# Editing a minibinder against an Hsp90 ATPase activator homologue

The starting design was a 63-residue helical minibinder that could not be placed on its target with any confidence. The target was an Activator of Hsp90 ATPase homologue 1/2-like C-terminal domain-containing protein, possibly just one domain of it. All structures and binding outcomes here were predicted, not measured.

Target sequence: MSTTNNPFVAKAEMLIRKPVTEVFEAFVNPEITSMFWFTKSSGRLEEGKEVTWTWEMYNVSVPVNVKSVVPNKTILISWGNYKEETTVEWTFTEMKNNSTFVSIVNSGFKGDNEQLIAQIRDATEGFTLVLAGLKAYLEHTIQLNLVGDRFSQE

Starting binder: MSEEQREALGSLKRIYKHDPQVSEILDDIEERGYMTEEDRELLYKKGSLFFLVIQYLIEALAQ

Predicted complex (target, then binder):
Amino acid sequence: MSTTNNPFVAKAEMLIRKPVTEVFEAFVNPEITSMFWFTKSSGRLEEGKEVTWTWEMYNVSVPVNVKSVVPNKTILISWGNYKEETTVEWTFTEMKNNSTFVSIVNSGFKGDNEQLIAQIRDATEGFTLVLAGLKAYLEHTIQLNLVGDRFSQE
Amino acid sequence: MSEEQREALGSLKRIYKHDPQVSEILDDIEERGYMTEEDRELLYKKGSLFFLVIQYLIEALAQ
Repeated sequence: MSTTNNPFVAKAEMLIRKPVTEVFEAFVNPEITSMFWFTKSSGRLEEGKEVTWTWEMYNVSVPVNVKSVVPNKTILISWGNYKEETTVEWTFTEMKNNSTFVSIVNSGFKGDNEQLIAQIRDATEGFTLVLAGLKAYLEHTIQLNLVGDRFSQE
Repeated sequence: MSEEQREALGSLKRIYKHDPQVSEILDDIEERGYMTEEDRELLYKKGSLFFLVIQYLIEALAQ
């Protein structure tokens, strides 16, 4: 209740010109997701399971709790450490011409207003890069590496 | 510092390479050989695309 009425959420949305089955599978199947987001996963997203996502360029692995998976409609996860567990919810909407509108909402940020603004700004940027990379990959078979290139690789 | 801590510090330095305030904090941690609670709080205030990733790196360094 309080988190759903909280204006402090990060939201990223994107029309992807592919059928909902393909767009949904791209987030559930790490063989596809790793082309635009994390680089490794311990498995597919399955309701009630935990997976580990790895960003190898940062040498970090993150446990992800898969709360709900409704095929071709929604995904809900939770993740986080150190006082800041948050949720991420995907909503997939079928559109005309075999297209899908994807909405990603990250909720549950904590802190004072400065901390909330920083977290929301950065999560919005991050998921926007994820959706843009997905669009390039699914629609054009191009790996832009937006997530990895956000920080210098030197 | 342990090898795990050195790796976490290296990753944070790469992430914040172009942020002089954070780079100075990380250099101080490296010279000192440990992270203070003040350092930890300052690093957590820096949001990023990978706030979750940074969270885990900070905690690895804090070990």

Each trial edited the best design so far, called the reference, and was compared with it. Edits always refer to binder residues.

## The loop after helix 1, and helices 3 and 4

Trial 1 made K17E, reversing a charge in the loop after helix 1. With the reference unplaced, the lysine had no known partner. Carrying K17E, the binder was predicted to bind like the reference. The glutamate only grazed target E154, a like charge that offered it no attraction, and the edit was set aside.

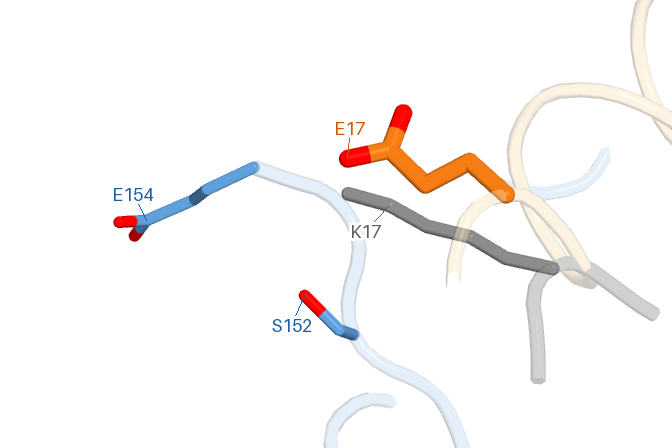
K17E near target S152 and E154, with the old side chain in gray, the new one in orange and target residues in blue. In every panel, a dashed line is a polar contact in that particular model; only those that persist from model to model count as bonds in the text.

Trial 2 combined E37L and Y44L in helix 3, where neither original residue had an assignable contact. The pair, when compared with the reference, produced equivalent predicted binding. The two leucines left the binder's position uncertain, and neither was kept.

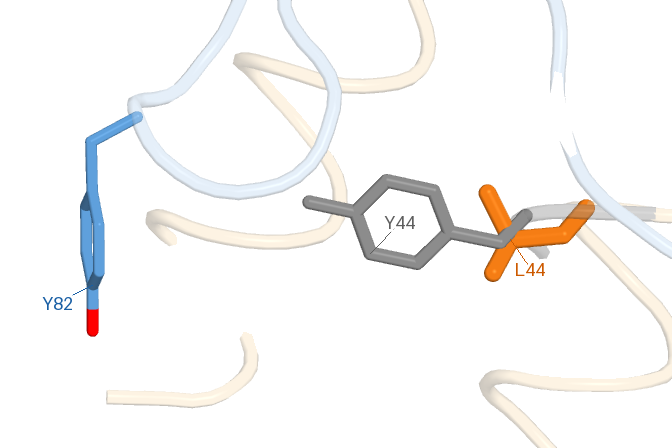
Y44L with target Y82.

Trial 3 made Y56L in helix 4, replacing an aromatic residue whose partners were still unknown. The edit was flagged as probably looser than the reference and was dropped. The variant had no reliable placement either, so contacts could not explain the loss.

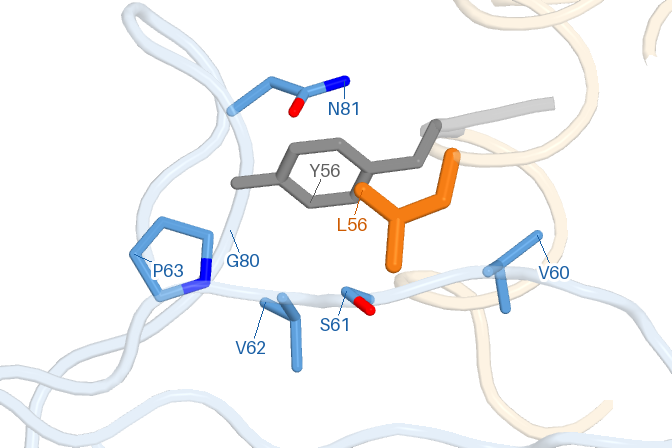
Y56L with target V60, V62, P63, G80 and N81.

Trial 4 made E59K, a charge reversal further along helix 4, again with no established contact. When it came to E59K, predicted binding stayed where it was. The binding mode remained unresolved, and the glutamate was retained.

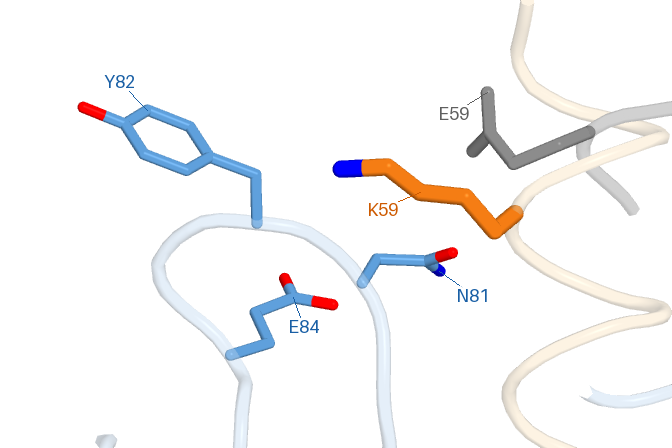
E59K with target N81, Y82 and E84.

Trial 5 made L52I in helix 4, where the leucine had no defined partner. With this modification the binder's predicted affinity rose, and the variant became the reference. The binder now had a definable position, with I52 against V62 and W79 on the target's strands. Isoleucine is as large as leucine but branches closer to the backbone, a shape that probably suited this hydrophobic patch better.

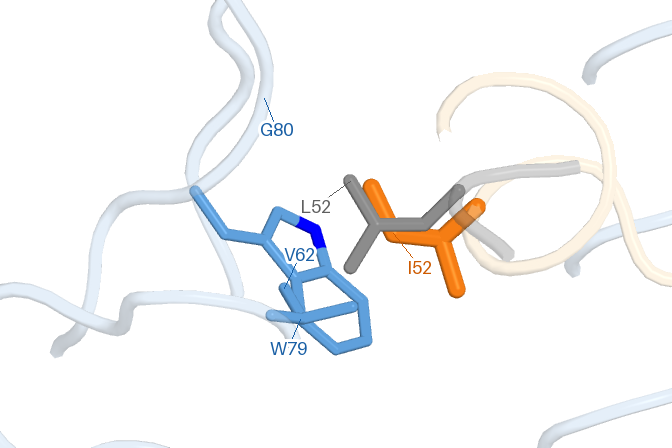
L52I with target V62, W79 and G80.

## Around target Y58 and the neighboring strand

Trial 6 paired I15R in helix 1 with F50Y in the loop before helix 4. I15 had rested on target Y58 and F151, and F50 on target V147 and F151. Applied to the reference, the pair was predicted to disfavor binding and was discarded. The binder could no longer be placed reliably. Both edits brought polar groups to hydrophobic contacts, so either or both could have been responsible.

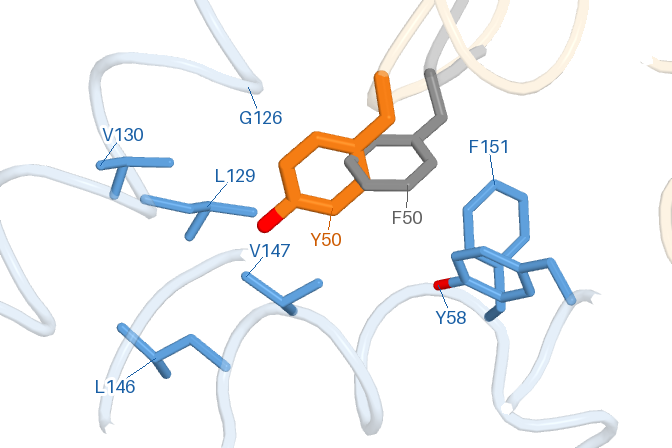
F50Y with target Y58, L129, V147 and F151.

Trial 7 made Y56I in helix 4, where the tyrosine now lay across target V62, P63 and G80. Carrying Y56I, the binder was predicted to bind worse than the reference, so Y56 stayed. The variant had no dependable placement. Leucine had also done worse here, which suggests that the broad tyrosine ring covered this surface in a way that smaller aliphatic side chains could not.

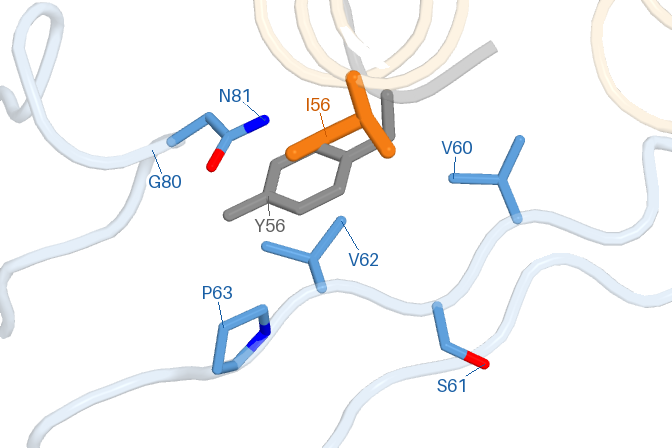
Y56I with target V62, P63 and G80.

Trial 8 made S11T in helix 1. The serine had hydrogen-bonded to the backbone of target Y58. S11T, set against the reference, produced equivalent predicted binding and was not adopted. The threonine packed against Y58 instead, apparently an even trade of a polar contact for a nonpolar one.

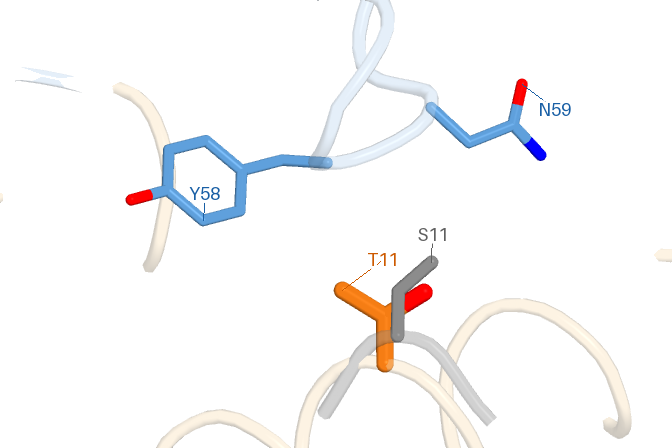
S11T with target Y58 and N59.

Trial 9 made L57N in helix 4, where the leucine had leaned on target V60. This edit was flagged as probably looser than the reference and was dropped. The binder's position became uncertain again. Asparagine is a poor partner for valine and favors helices less than leucine does, and either property could have mattered.

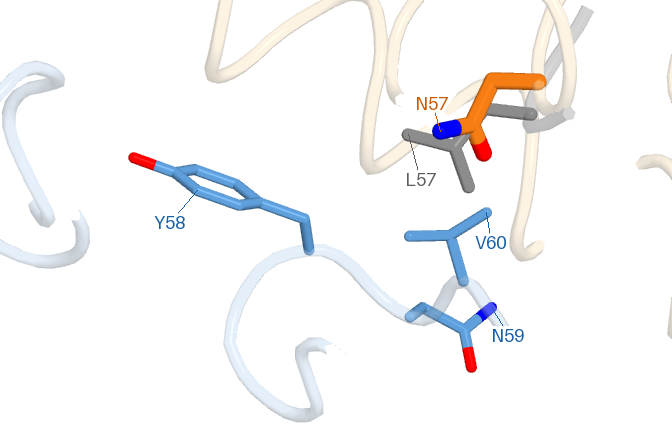
L57N with target Y58, N59 and V60.

Trial 10 made E7K in helix 1, replacing a glutamate that had hydrogen-bonded to target N59. As for predicted binding, it stayed where it was, and the reference was unchanged. The lysine only brushed N59, while binder R40 gained a hydrogen bond to target Y82. The E7 bond seemed dispensable or easily offset.

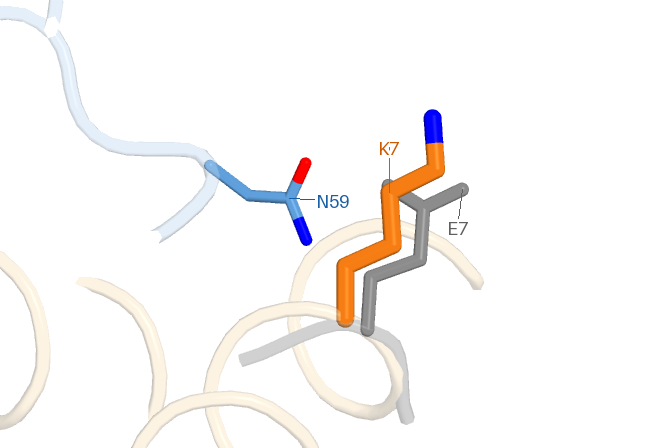
E7K with target N59.

## Where helices 3 and 4 meet the target

Trial 11 made L49G in the loop between helices 3 and 4. The leucine had packed against target R150 and F151, and its backbone had hydrogen-bonded to target D122. Through L49G the binder's predicted affinity rose, and the variant became the reference. The glycine only lightly touched target D122, E125, R150 and F151. Binder F51 gained contact with target D122, while binder E7 lost its bond to target N59. Removing the side chain may have relieved crowding or allowed a more favorable turn in the loop.

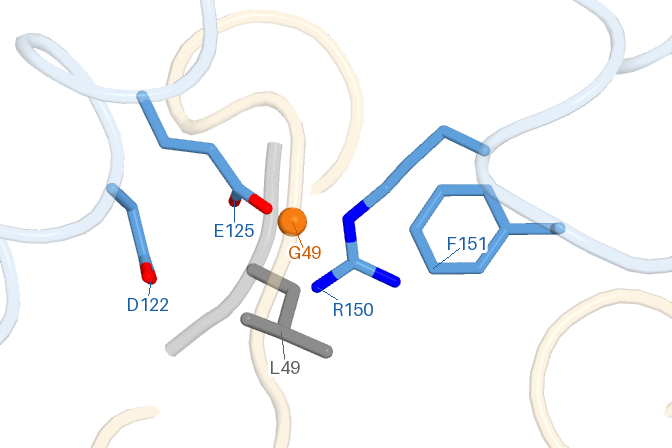
L49G with target D122, E125, R150 and F151.

Trial 12 made E41K in helix 3, where the glutamate had just reached target Q115. Applied to the reference, the edit was predicted to be binding-neutral and was not kept. The lysine skimmed target D112 and Q115, probably too loosely for its charge to count. New hydrogen bonds from binder E4 to target Y82, and from the backbone of binder Y44 to target R121, brought no net gain.

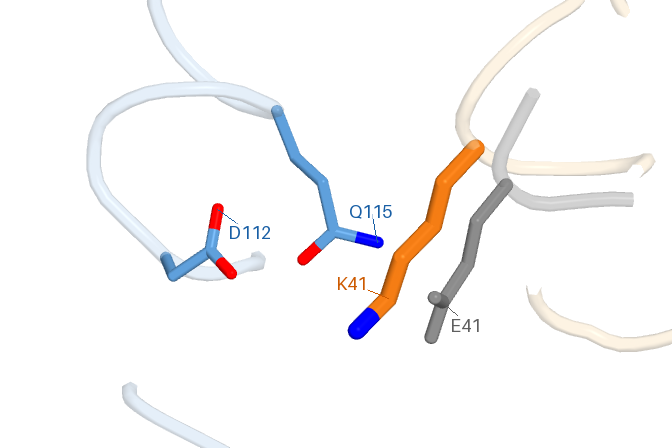
E41K with target D112 and Q115.

Trial 13 made F51Q at the start of helix 4. The phenylalanine had sat against target F109, Q119, D122 and A123. Carrying F51Q, the binder was predicted to bind better than the reference, and it took over that role. The glutamine met the same residues, and binder Q55 gained a hydrogen bond to target N81. With Q119 and D122 lining it, this site was partly polar and may have accommodated a flexible amide more readily than a rigid ring.

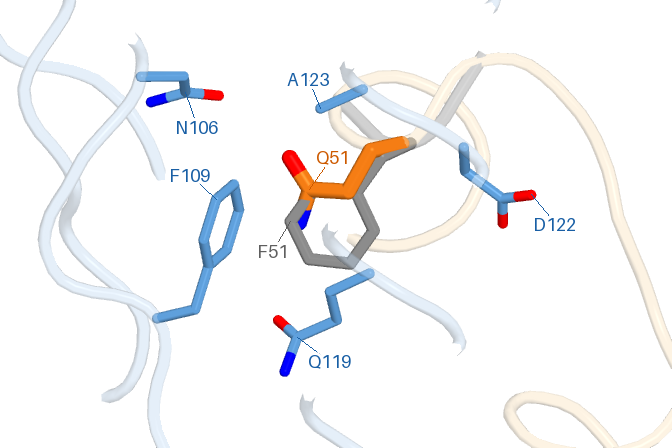
F51Q with target F109, Q119, D122 and A123.

Trial 14 made G49Q at the loop glycine, which had only faint contact with target D122, E125, R150 and F151. G49Q, when compared with the reference, produced much looser predicted binding and was rejected. The glutamine hydrogen-bonded to target R150 and packed on F151, and binder E7 regained its bond to target N59. However, binder S48 lost its hydrogen bond to target R150, and binder F50 came away from target L129 and R150. The new side chain apparently made its contacts at its neighbors' expense.

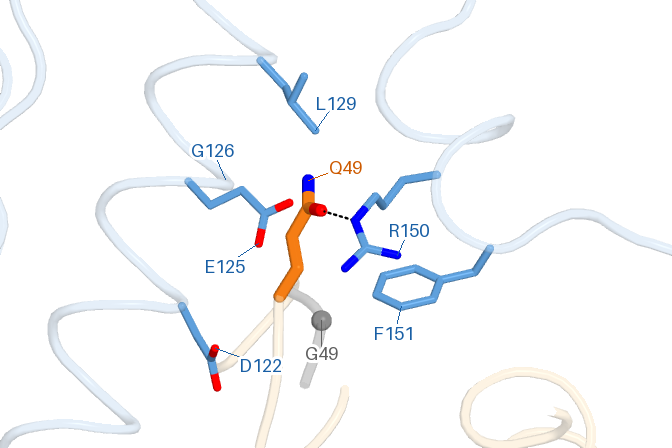
G49Q with target D122, E125, L129, R150 and F151.

Trial 15 made G49H at the same lightly touching glycine. It was flagged as probably far looser than the reference, and G49 stayed. The histidine's backbone hydrogen-bonded to target D122, and the bond from binder E7 to target N59 returned. Binder S48 again lost target R150, while binder F50 left target Y58 and binder K17 left target E154. Leucine, glutamine and histidine had all fared worse than glycine, pointing to a need for space or backbone freedom here.

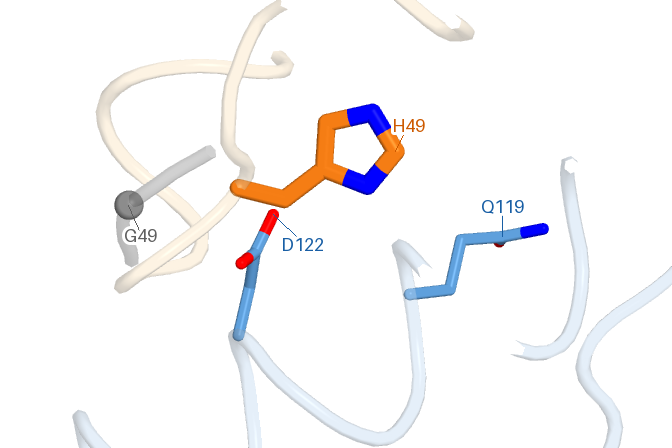
G49H with target Q119 and D122, showing the old binder laid onto the new pose.

Trial 16 made I52T in helix 4, where the isoleucine had nestled against target W55, V62 and W79. When it came to I52T, predicted binding got much worse, and the edit was dropped. The threonine touched and hydrogen-bonded to W79 but no longer packed on W55 or V62. Binder S11, R14 and H18 picked up contacts, while binder S48 lost target R150 and binder F50 lost target G126 and L129. Threonine branches like isoleucine but is smaller and polar, so the patch probably needed hydrophobic bulk as well as shape.

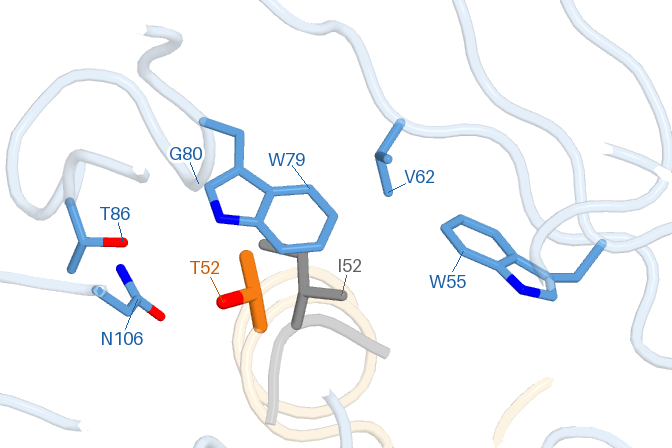
I52T with target W55, V62 and W79.

Trial 17 made G47F in the loop after helix 3. The glycine's backbone had hydrogen-bonded to target R121. With this modification the predicted affinity held steady, and the edit was not carried forward. The phenylalanine kept that bond and spread over target A118, Q119 and D122, while helix 3 gained contacts with target Y82 and Q115. Against this, binder R40 lost its salt bridge with target E84, binder F50 left target Y58, and binder Q51 left target F109. The gains and losses seemed to cancel.

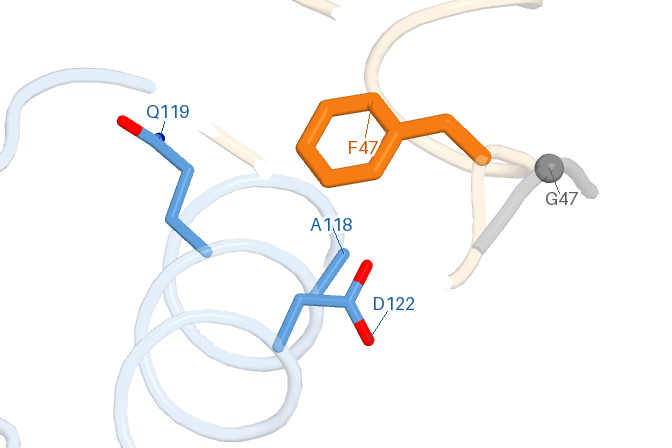
G47F with target A118, Q119 and D122.

## Helix 1 and the end of helix 3

Trial 18 combined S11T in helix 1 with K46Y in helix 3. S11 had hydrogen-bonded to the backbone of target Y58, and K46 had made no lasting contact with the target. Applied to the reference, the pair was predicted to favor binding strongly, and the variant became the reference. T11 packed on target Y58, while Y46 had no persistent partner. Binder Y44 and Q55 both settled against target Y82, and the contacts from binder R40, F50 and Q51 to target E84, Y58 and F109, respectively, were lost.

These contacts did not readily explain so large a gain. S11T alone had been neutral on an earlier reference, hinting at an indirect effect of K46Y on helix 3. However, K46Y was never tried alone, so the credit belonged to the pair.

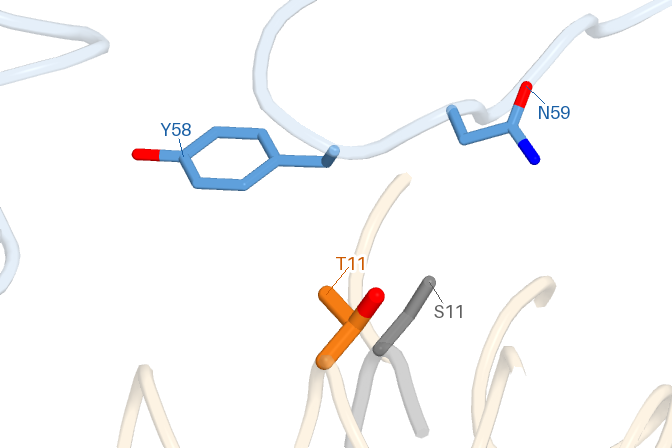
S11T with target Y58 and N59.

Trial 19 made T11L in helix 1, where the threonine had rested against target Y58. Carrying T11L, the binder was predicted to bind worse than the reference, and T11 stayed. The leucine also packed on Y58, so the contacts gave no clear cause. Serine and threonine are both small and carry a hydroxyl, and the site may have preferred one or both of those features.

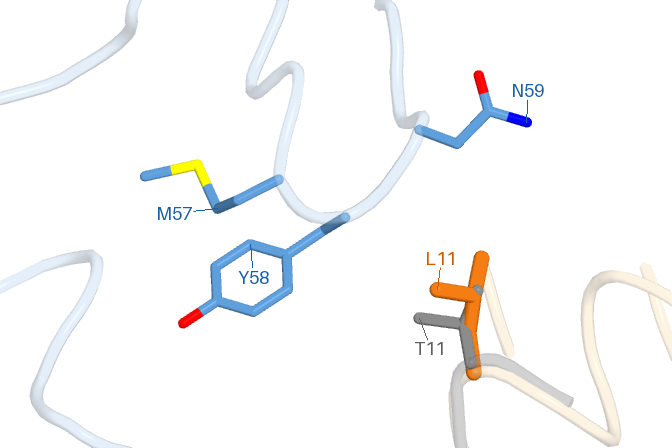
T11L with target M57, Y58 and N59.

## The resulting interface

The best design came from trial 18 and carried S11T, K46Y, L49G, F51Q and L52I. It was predicted to bind far better than the starting design, and its interface was modelled with confidence.

Final binder: MSEEQREALGTLKRIYKHDPQVSEILDDIEERGYMTEEDRELLYKYGSGFQIVIQYLIEALAQ

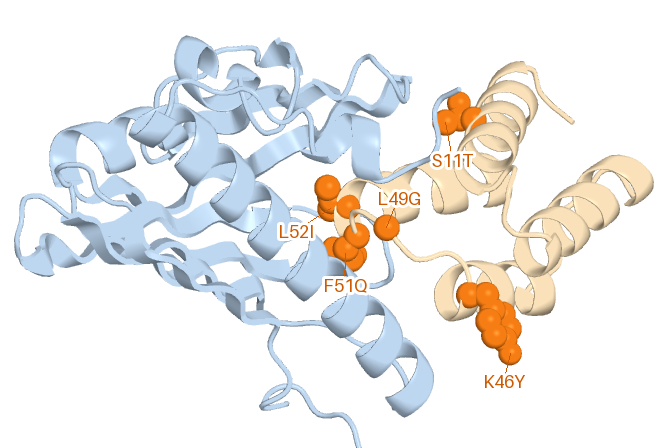
The whole final complex, with the target in pale blue, the binder in pale orange and the side chains that differ from the start as orange spheres.

The predictions favored a hydrophobic face on helix 4 against the target's strands. Binder position 52 did best with isoleucine on target W55, V62 and W79. Position 56 preferred tyrosine across target V62, P63 and G80, and position 57 preferred leucine on target V60. Binder position 51, facing the more polar surface around target Q119 and D122, did better with glutamine than with phenylalanine.

In the preceding loop, the predictions favored glycine at binder position 49. In the final model its backbone bonded to target D122, binder S48 bonded to target R150, and binder F50 lay against target G126, L129, V147 and R150. Helix 1 covered target Y58 and F151 with T11, I15 and Y16, and a small hydroxyl-bearing residue suited position 11, with threonine favored when paired with K46Y. Binder K17 and K45 formed salt bridges with target E154 and E114, although charge reversals at binder positions 7, 17, 41 and 59 had made little predicted difference when tried.

The changes to avoid, by these predictions, were a bulky side chain at binder position 49, a polar one at 52 or 57, an aliphatic one at 56, leucine at 11, and I15R together with F50Y. A new hydrogen bond was no sign of improvement when it came at the cost of the surrounding hydrophobic packing.